The surface this nanobody covers is mostly helical, a patch of aliphatic and aromatic side chains interspersed with charged ones, on a MarR family transcriptional regulator from Mycobacteriaceae. All structures and outcomes here are computed, and none has been confirmed by experiment.

The target sequence: MSRVLFGQAHRLSVMVGIARGGREFALSKLADELGFENLSSIQDPIRDLEAAELITRMPKVANKVRFRRNKSYAWTWAKELASRYPEE

The starting nanobody: QVQLVESGGGLVQAGGSLRLSCAASGITSSLNGMGWYRQAPGKERELVAGIMSAVRLTYYADSVKGRFTISRDNAKNTVYLQMNSLKPEDTAVYYCAARDLRSPYSDYWGQGTQVTVSS

Predicted structure:
């Protein structure tokens, strides 16, 4: 299956979704909250965030892939950007 | 400690171009976010353009979209703002800002560089 490419609004929506949630999140719940049917829709932004050390992969609980949101100014800045570009 | 030095400001006629540079020292990680803000006399400082290259995100204020381009040279720890089709309303002091993406509280600013666009 080809990798899903996404634009600036998609990446911003993922970051804001993480920033507005709790310190830990399940990947499937994040996808549901953002309105995506498949986890593949957010795999690239999640991979980029993990590689940038903005999130950290946690051990699975009940077969759910989970991450911790690391402290960063990036989350504050993402929310500022979203307030200037509502993606609706 | 982080130090930001802006350059490239000046006086230019409307329709002209300038390229601003912001050299950062003390930030050696590609994880930082960098951006440009501007403040005209009597107005609030506003975000003009930003870049978080580690997550492939760029931002532009509506007033500069299509005219300004932000870019970053990670090897030089330098961010650029290419400003084309300048208008008198772009006249302001332009500030470079950097954020340490590994810290929720680190927020660094340059001294500012004046851009003046004459009609």
């Amino acid at each position: 299956m080809s990798r899903v490419l996404f634009g600036q609004a998609h990446r911003l929506s993922v970051m804001v979704g993480i920033a507005r949630g709790g310190r830990e999140f399940a990947l499937s719940k994040l996808a549901d909250e953002l309105g995506f049917e498949n986890l593949s829709s957010i795999q690239d932004p999640i991979r980029d965030l993990e590689a940038a050390e903005l999130i950290t992969r946690m051990p699975k609980v009940a077969n759910k892939v989970r991450f911790r949101r690391n402290k960063s100014y990036a989350w504050t800045w993402a929310k500022e950007l979203a307030s200037r570009y509502p993606e609706e | 400690q982080v130090q930001l030095v802006e350059s490239g400001g000046g006086l230019v006629q409307a329709g002209g171009s300038l390229r601003l540079s912001c050299a950062a020292s003390g930030i050696t990680s590609s994880l930082n976010g960098m951006g440009w803000y501007r403040q005209a006399p009597g107005k609030e400082r506003e975000l003009v353009a930003g870049i978080m290259s580690a997550v492939r995100l760029t931002y532009y204020a509506d007033s500069v979209k299509g005219r300004f381009t932000i870019s970053r040279d990670n090897a030089k720890n330098t961010v650029y703002l290419q400003m084309n089709s300048l208008k008198p309303e772009d006249t302001a002091v332009y500030y470079c800002a950097a954020r340490d993406l590994r810290s929720p509280y680190s927020d660094y600013w340059g001294q500012g560089t004046q851009v003046t666009v004459s009609s």

Numbering runs sequentially along each chain, without an antibody scheme. At the start, the binder's CDR2 sets M52 against target M15, A74 and W77, V55 against target L49, and L57 against target Q8 and L12, while its R56 forms a salt bridge with target D48. CDR3 lies along target K71 to A74, and L31 of CDR1 rests on target A52. Each candidate is made from the current lead and judged against it.

With L101F, in CDR3, the nanobody is predicted to bind more tightly. The leucine packs against target A74 and makes a backbone hydrogen bond to S72; the phenylalanine gives up that bond and lies against target Y73, A74 and W77 as the pose shifts. A ring probably suits this aromatic neighbourhood better than a smaller aliphatic group. This candidate becomes the current lead.

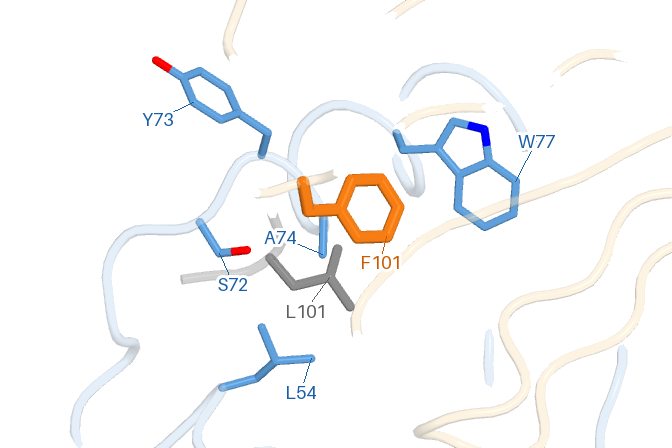
L101F beside target Y73, A74 and W77, with the old side chain gray, the new one orange and target residues blue. In every panel, a dashed line is a polar contact in that particular model; the text goes by what most predictions agree on, which may be fewer bonds.

R99W, also in CDR3, has a negative predicted effect. The arginine rests on target W77 and forms a salt bridge with E80. Tryptophan keeps target W77 and adds Y73, but cannot pair with the acid, so the extra packing may not repay the loss of a flexible, positive side chain. The lead is unchanged.

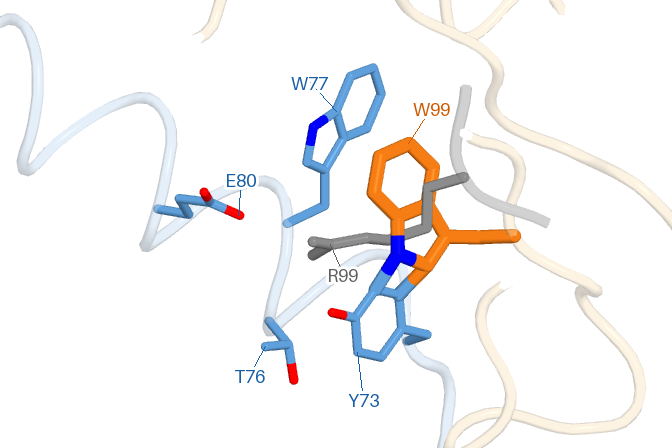
R99W with target Y73, T76, W77 and E80.

L31F/L57S/R99S/S103T, spread over all three CDRs, is predicted to bind far more weakly and is dropped. In the lead, binder L31 meets target L54, binder L57 meets target R11 and L12, binder R99 meets target W77 and E80, and binder S103 grazes target Y73. The candidate cannot be placed reliably. The serines plausibly remove too much packing, though no single substitution can be blamed.

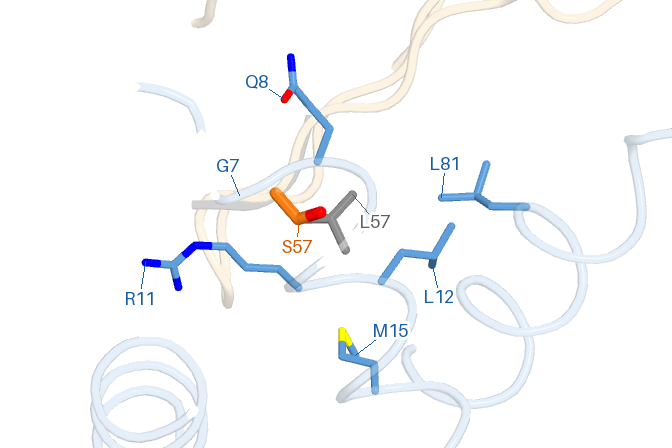
L57S, laid onto the earlier design's pose, near target Q8, R11, L12 and M15.

For the CDR2 pair I51N/Y59D, the predicted effect is negative, and the lead stands. Binder position 51 only brushes target W77 with either side chain. Binder Y59 packs against target Y85, whereas the aspartate scarcely reaches target L12 and L81. A short acid seems ill suited to these hydrophobic neighbours, although the asparagine may contribute. New hydrogen bonds from binder Y37 to target W77 and E80 do not rescue the pair.

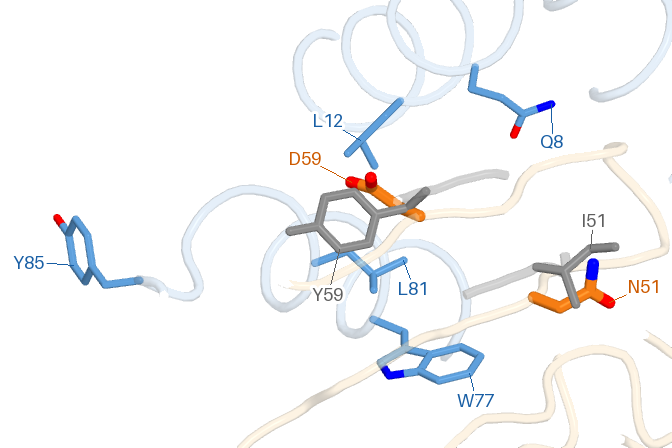
Y59D and I51N with target L12, W77, L81 and Y85.

L57I, in CDR2, is predicted to bind more weakly, so leucine stays. Isoleucine retains target R11 and L12 and even adds M15. Nearby, however, binder R56 loses its backbone hydrogen bond to target R11, and binder M52 and Y60 leave target A74 and Q8, respectively. Branching closer to the backbone may disturb the seating of the loop.

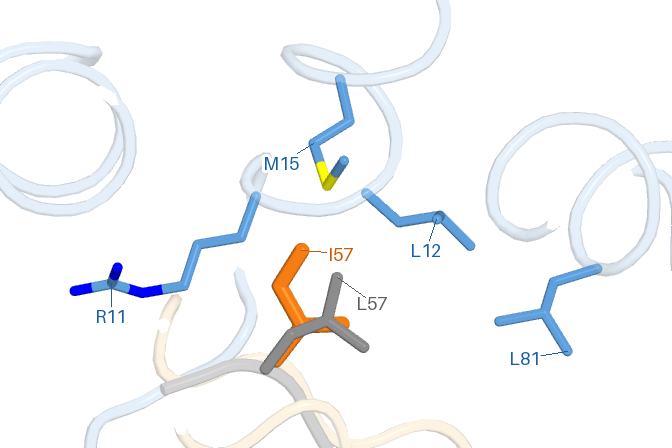
L57I against target R11, L12, M15 and L81.

M52F/T58L, both in CDR2, leaves predicted binding essentially unchanged. The phenylalanine keeps the methionine's contacts with target M15, A74 and W77 and adds target L54, which binder L31 now leaves. The leucine loses the threonine's packing on target Q8. Gains and losses may cancel, or both substitutions may be nearly neutral; neither is carried forward.

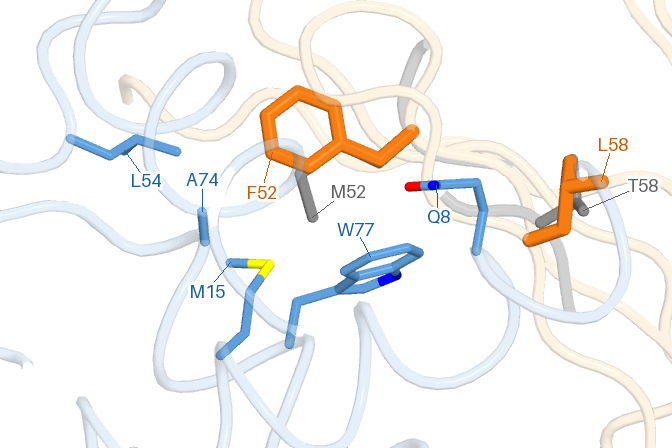
M52F and T58L with target Q8, M15, L54, A74 and W77.

The predicted effect of V55F, in CDR2, is negative. Valine packs against target D48 and L49 and makes a backbone hydrogen bond to R11. Phenylalanine keeps all this and spreads onto target R11, M15 and P45, but binder M52 loses target M15 and binder R56 loses its backbone bond to target R11. The ring appears to gain surface at its neighbours' expense, and the lead keeps valine.

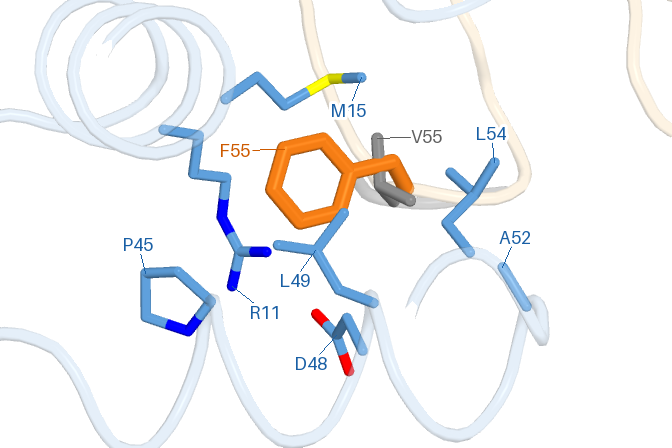
V55F among target R11, M15, P45, D48 and L49.

With L57E, the nanobody is predicted to bind far more weakly, and the lead holds. Leucine lies against target R11 and L12, while the glutamate variant has no dependable pose. An acid beside an arginine can look attractive, but this site probably uses the arginine's hydrocarbon stem as a packing surface, where burying a carboxylate would be costly.

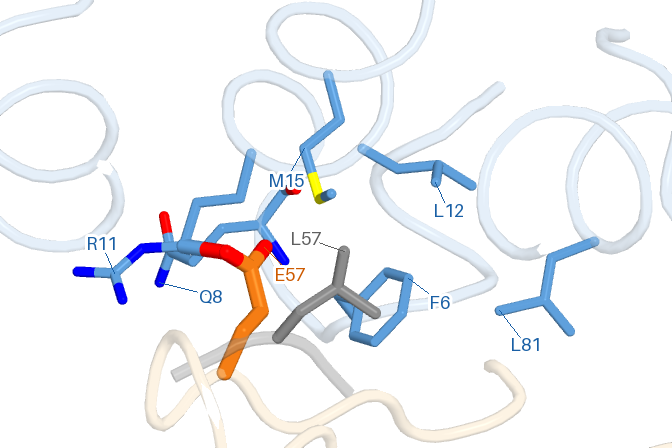
L57E near target Q8, R11, L12 and M15.

G33L/L57W, spanning CDR1 and CDR2, has a negative predicted effect and is set aside. Binder L33 packs against target W77, which the glycine hardly reaches. Binder W57 abandons the leucine's place on target R11 and L12 for W77 and L81, while binder M52 loses target M15 and A74. The bulky indole may unsettle CDR2, but the two substitutions are not tested separately.

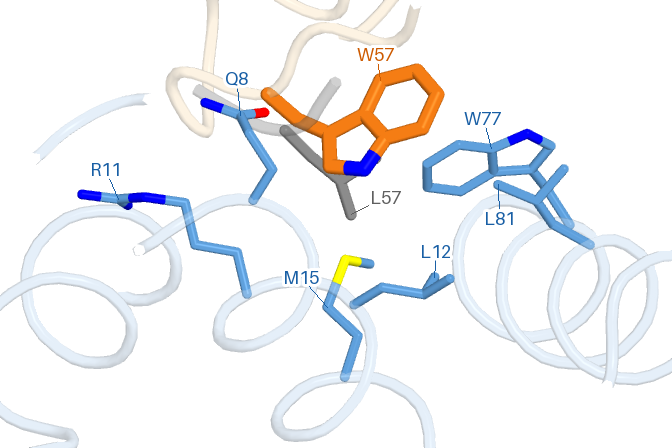
L57W with target R11, L12, W77 and L81.

G33L/S53E/T58R/R99K is predicted to bind more tightly and becomes the current lead. Binder L33 again packs against target W77, position 53 has no lasting contact before or after, and binder R58 only skims target F6 and Q8, where threonine packed on Q8. Binder K99 holds target W77 without the arginine's salt bridge, so that bridge is evidently dispensable here. The pose shifts, bringing binder Y59 onto target W77 and framework D62 into a backbone hydrogen bond with target R3, while binder M52 loses some packing. Covering target W77 more fully may help, but the credit belongs to the set.

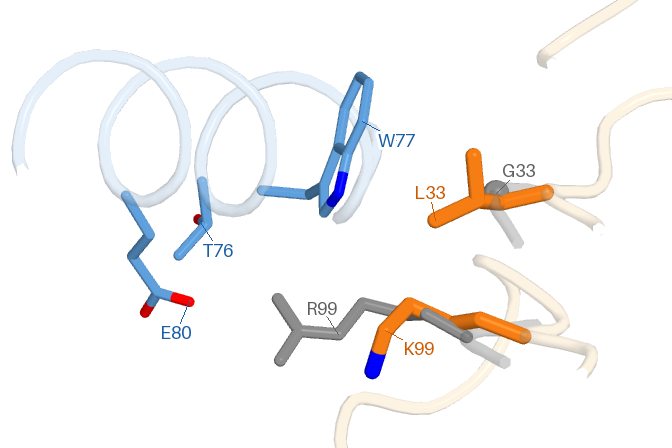
R99K and G33L beside target T76, W77 and E80.

For A54S/F101M, the predicted effect is strongly negative, and neither is kept. Binder position 54, in CDR2, stays at the fringe of target D48 and A52. The methionine retains target A74 but loses the ring's contacts with Y73 and W77, and in the shifted pose binder Y59 also leaves target W77. Lost aromatic packing is the likelier cause, although the serine cannot be excluded.

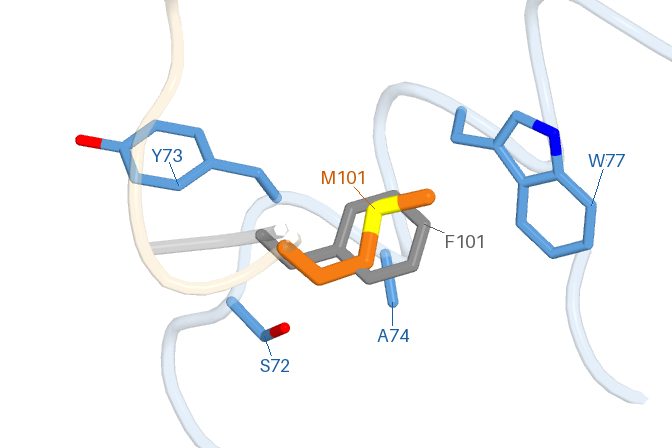
F101M with target S72, Y73, A74 and W77.

Y59W/P104N, in CDR2 and CDR3, has a positive predicted effect and takes over as the current lead. Binder position 59 keeps target L81 and trades W77 for Y85, while the asparagine loosens the proline's contact with target Y73. The pose shifts again: binder Y105 now packs against target Y73, and binder D62 releases target R3. The larger ring may fit this hydrophobic surface better, or removing proline may let CDR3 resettle; the pair does not distinguish these readings.

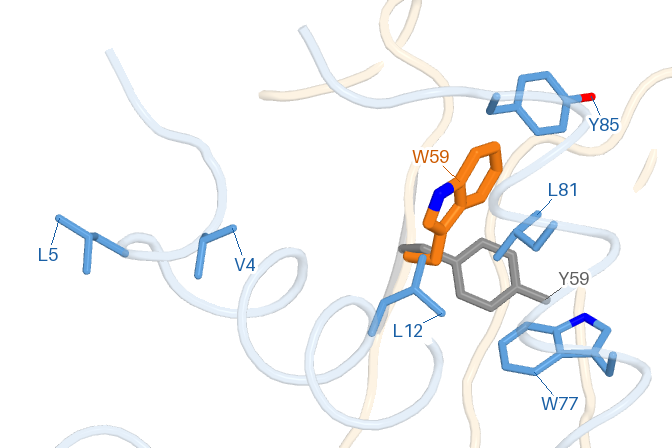
Y59W near target L12, W77, L81 and Y85.

A54Y/R56M/F101V/Y105I is predicted to bind far more weakly, leaving the lead in place. No trustworthy pose emerges, so only the old contacts offer clues. Binder A54 is peripheral, but R56 pairs with target D48 and F101 covers target Y73, A74 and W77. Binder Y105 lies along target Y73, T76, W77 and E80, hydrogen bonding to E80 and the W77 backbone. Removing both rings and the charge together probably strips away too much.

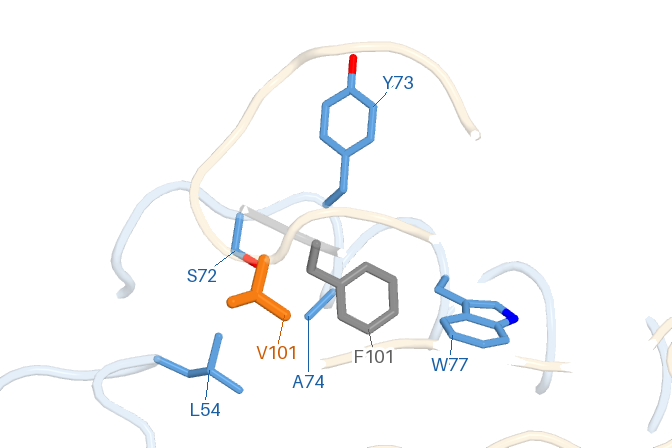
F101V beside target L54, Y73, A74 and W77.

The CDR2 candidate M52H/R58Y has a strongly negative predicted effect and goes no further. In the lead, binder M52 packs against target A74 and W77, and binder R58 now rests on target Q8 with a backbone hydrogen bond. The variant's placement is too uncertain for contacts to explain the result. Since phenylalanine is tolerated at binder position 52 in an earlier pair, histidine's polarity is a more plausible problem than its ring, though the tyrosine could also be responsible.

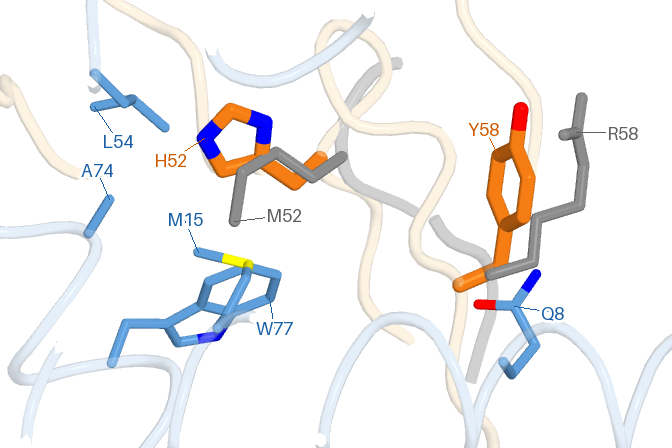
M52H and R58Y with target Q8, M15, A74 and W77.

With F101I, predicted binding is far weaker, and phenylalanine stays. Isoleucine still meets target Y73 and A74 and gains a backbone hydrogen bond to S72, but it loses W77 and the pose shifts. This single substitution suggests that a compact, beta-branched side chain cannot span the surface the ring covers.

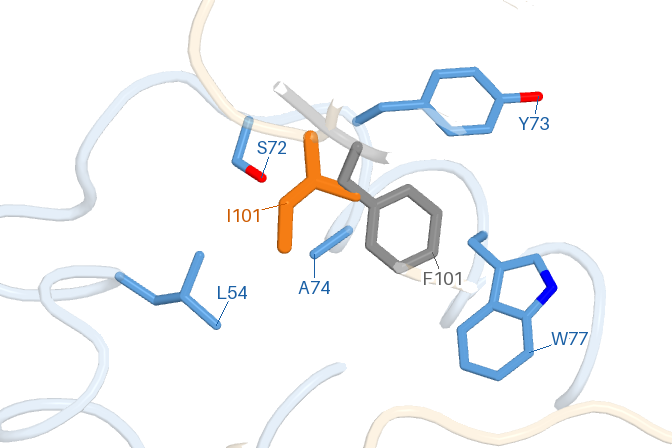
F101I against target S72, Y73, A74 and W77.

V55Y/R56Y, in CDR2, is predicted to bind far more weakly and is not adopted. Binder Y55 keeps the valine's contacts, spreads over target R11, M15 and P45, and adds a hydrogen bond to the R11 backbone. Binder Y56 packs against target R3 and D48, which removes a positive charge near target R11 but sacrifices the salt bridge to D48. Binder L57 also slips off target R11, and binder K99 off target W77. Crowding and the lost charge pair may both contribute.

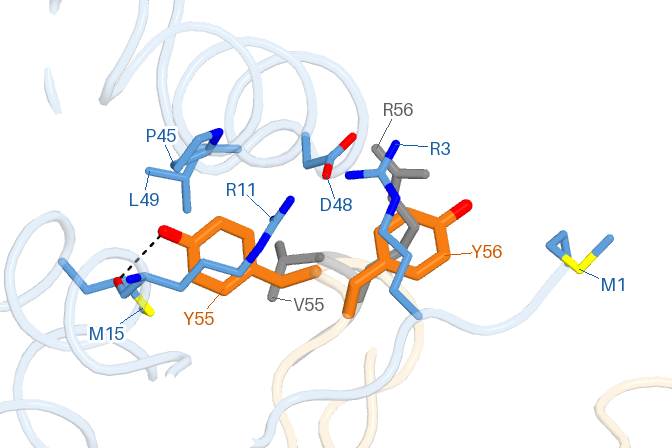
V55Y and R56Y among target R3, R11, M15, P45 and D48.

F101L restores the starting residue, and its predicted effect is negative, so the lead is retained. Like the ring, leucine reaches target Y73, A74 and W77, and it adds a backbone hydrogen bond with Y73. Yet despite some new packing elsewhere, binder L57, W59 and K99 lose target R11, Y85 and W77, respectively. Reaching target W77 may be why leucine fares better than isoleucine, while the flat ring probably fills the site best.

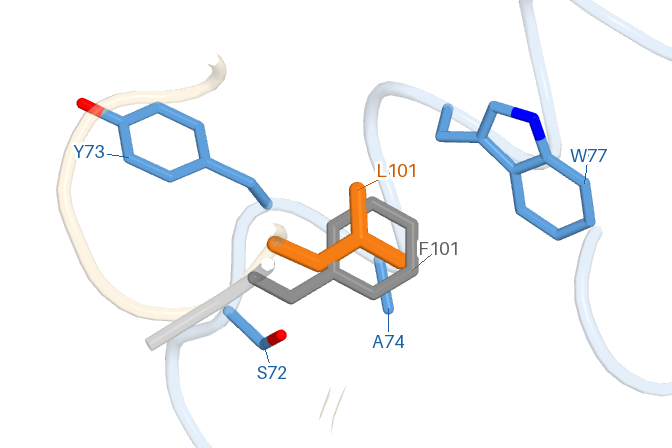
F101L with target S72, Y73, A74 and W77.

The best design overall is the lead established by Y59W/P104N, which carries G33L/S53E/T58R/Y59W/R99K/L101F/P104N relative to the start. It is predicted to bind far more tightly than the starting nanobody, with moderate confidence in the modelled interface.

Its sequence: QVQLVESGGGLVQAGGSLRLSCAASGITSSLNLMGWYRQAPGKERELVAGIMEAVRLRWYADSVKGRFTISRDNAKNTVYLQMNSLKPEDTAVYYCAAKDFRSNYSDYWGQGTQVTVSS

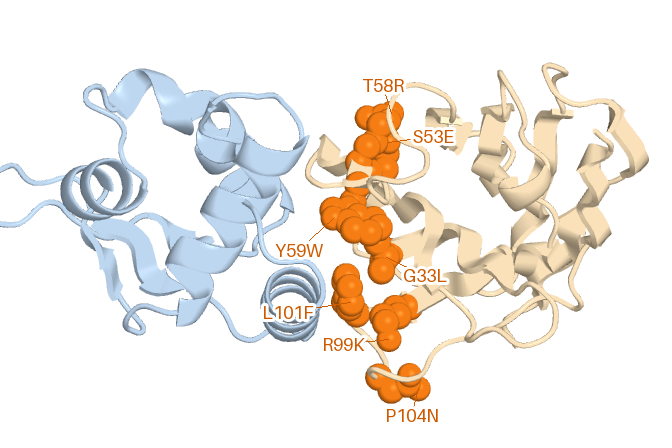
The whole final complex, with the target pale blue, the binder pale orange and side chains that differ from the start as orange spheres.

The predictions favor a binder that surrounds target W77 and covers the neighbouring Y73 and A74. The clearest preference is phenylalanine at binder position 101, where single substitutions put it ahead of leucine and far ahead of isoleucine. Binder L33, M52, K99 and Y105 complete this cluster, suggesting hydrophobic side chains at 33 and 52, a flexible positive one at 99, and a ring that can hydrogen bond to target E80 at 105. A large aromatic at binder position 59 appears to suit target L81 and Y85. Apart from position 101, these preferences rest mostly on combined substitutions and are less certain.

Around target R11, L12, D48 and L49, the predictions favor keeping the original CDR2 fit: a small valine at binder position 55, leucine at 57 and, more tentatively, arginine at 56 for its salt bridge. They disfavor rings at binder position 55, an acid or beta-branching at 57, tryptophan at 99 and aliphatic replacements at 101. On this surface, a side chain that touches more of the target is often predicted to weaken binding when its neighbours lose their own contacts.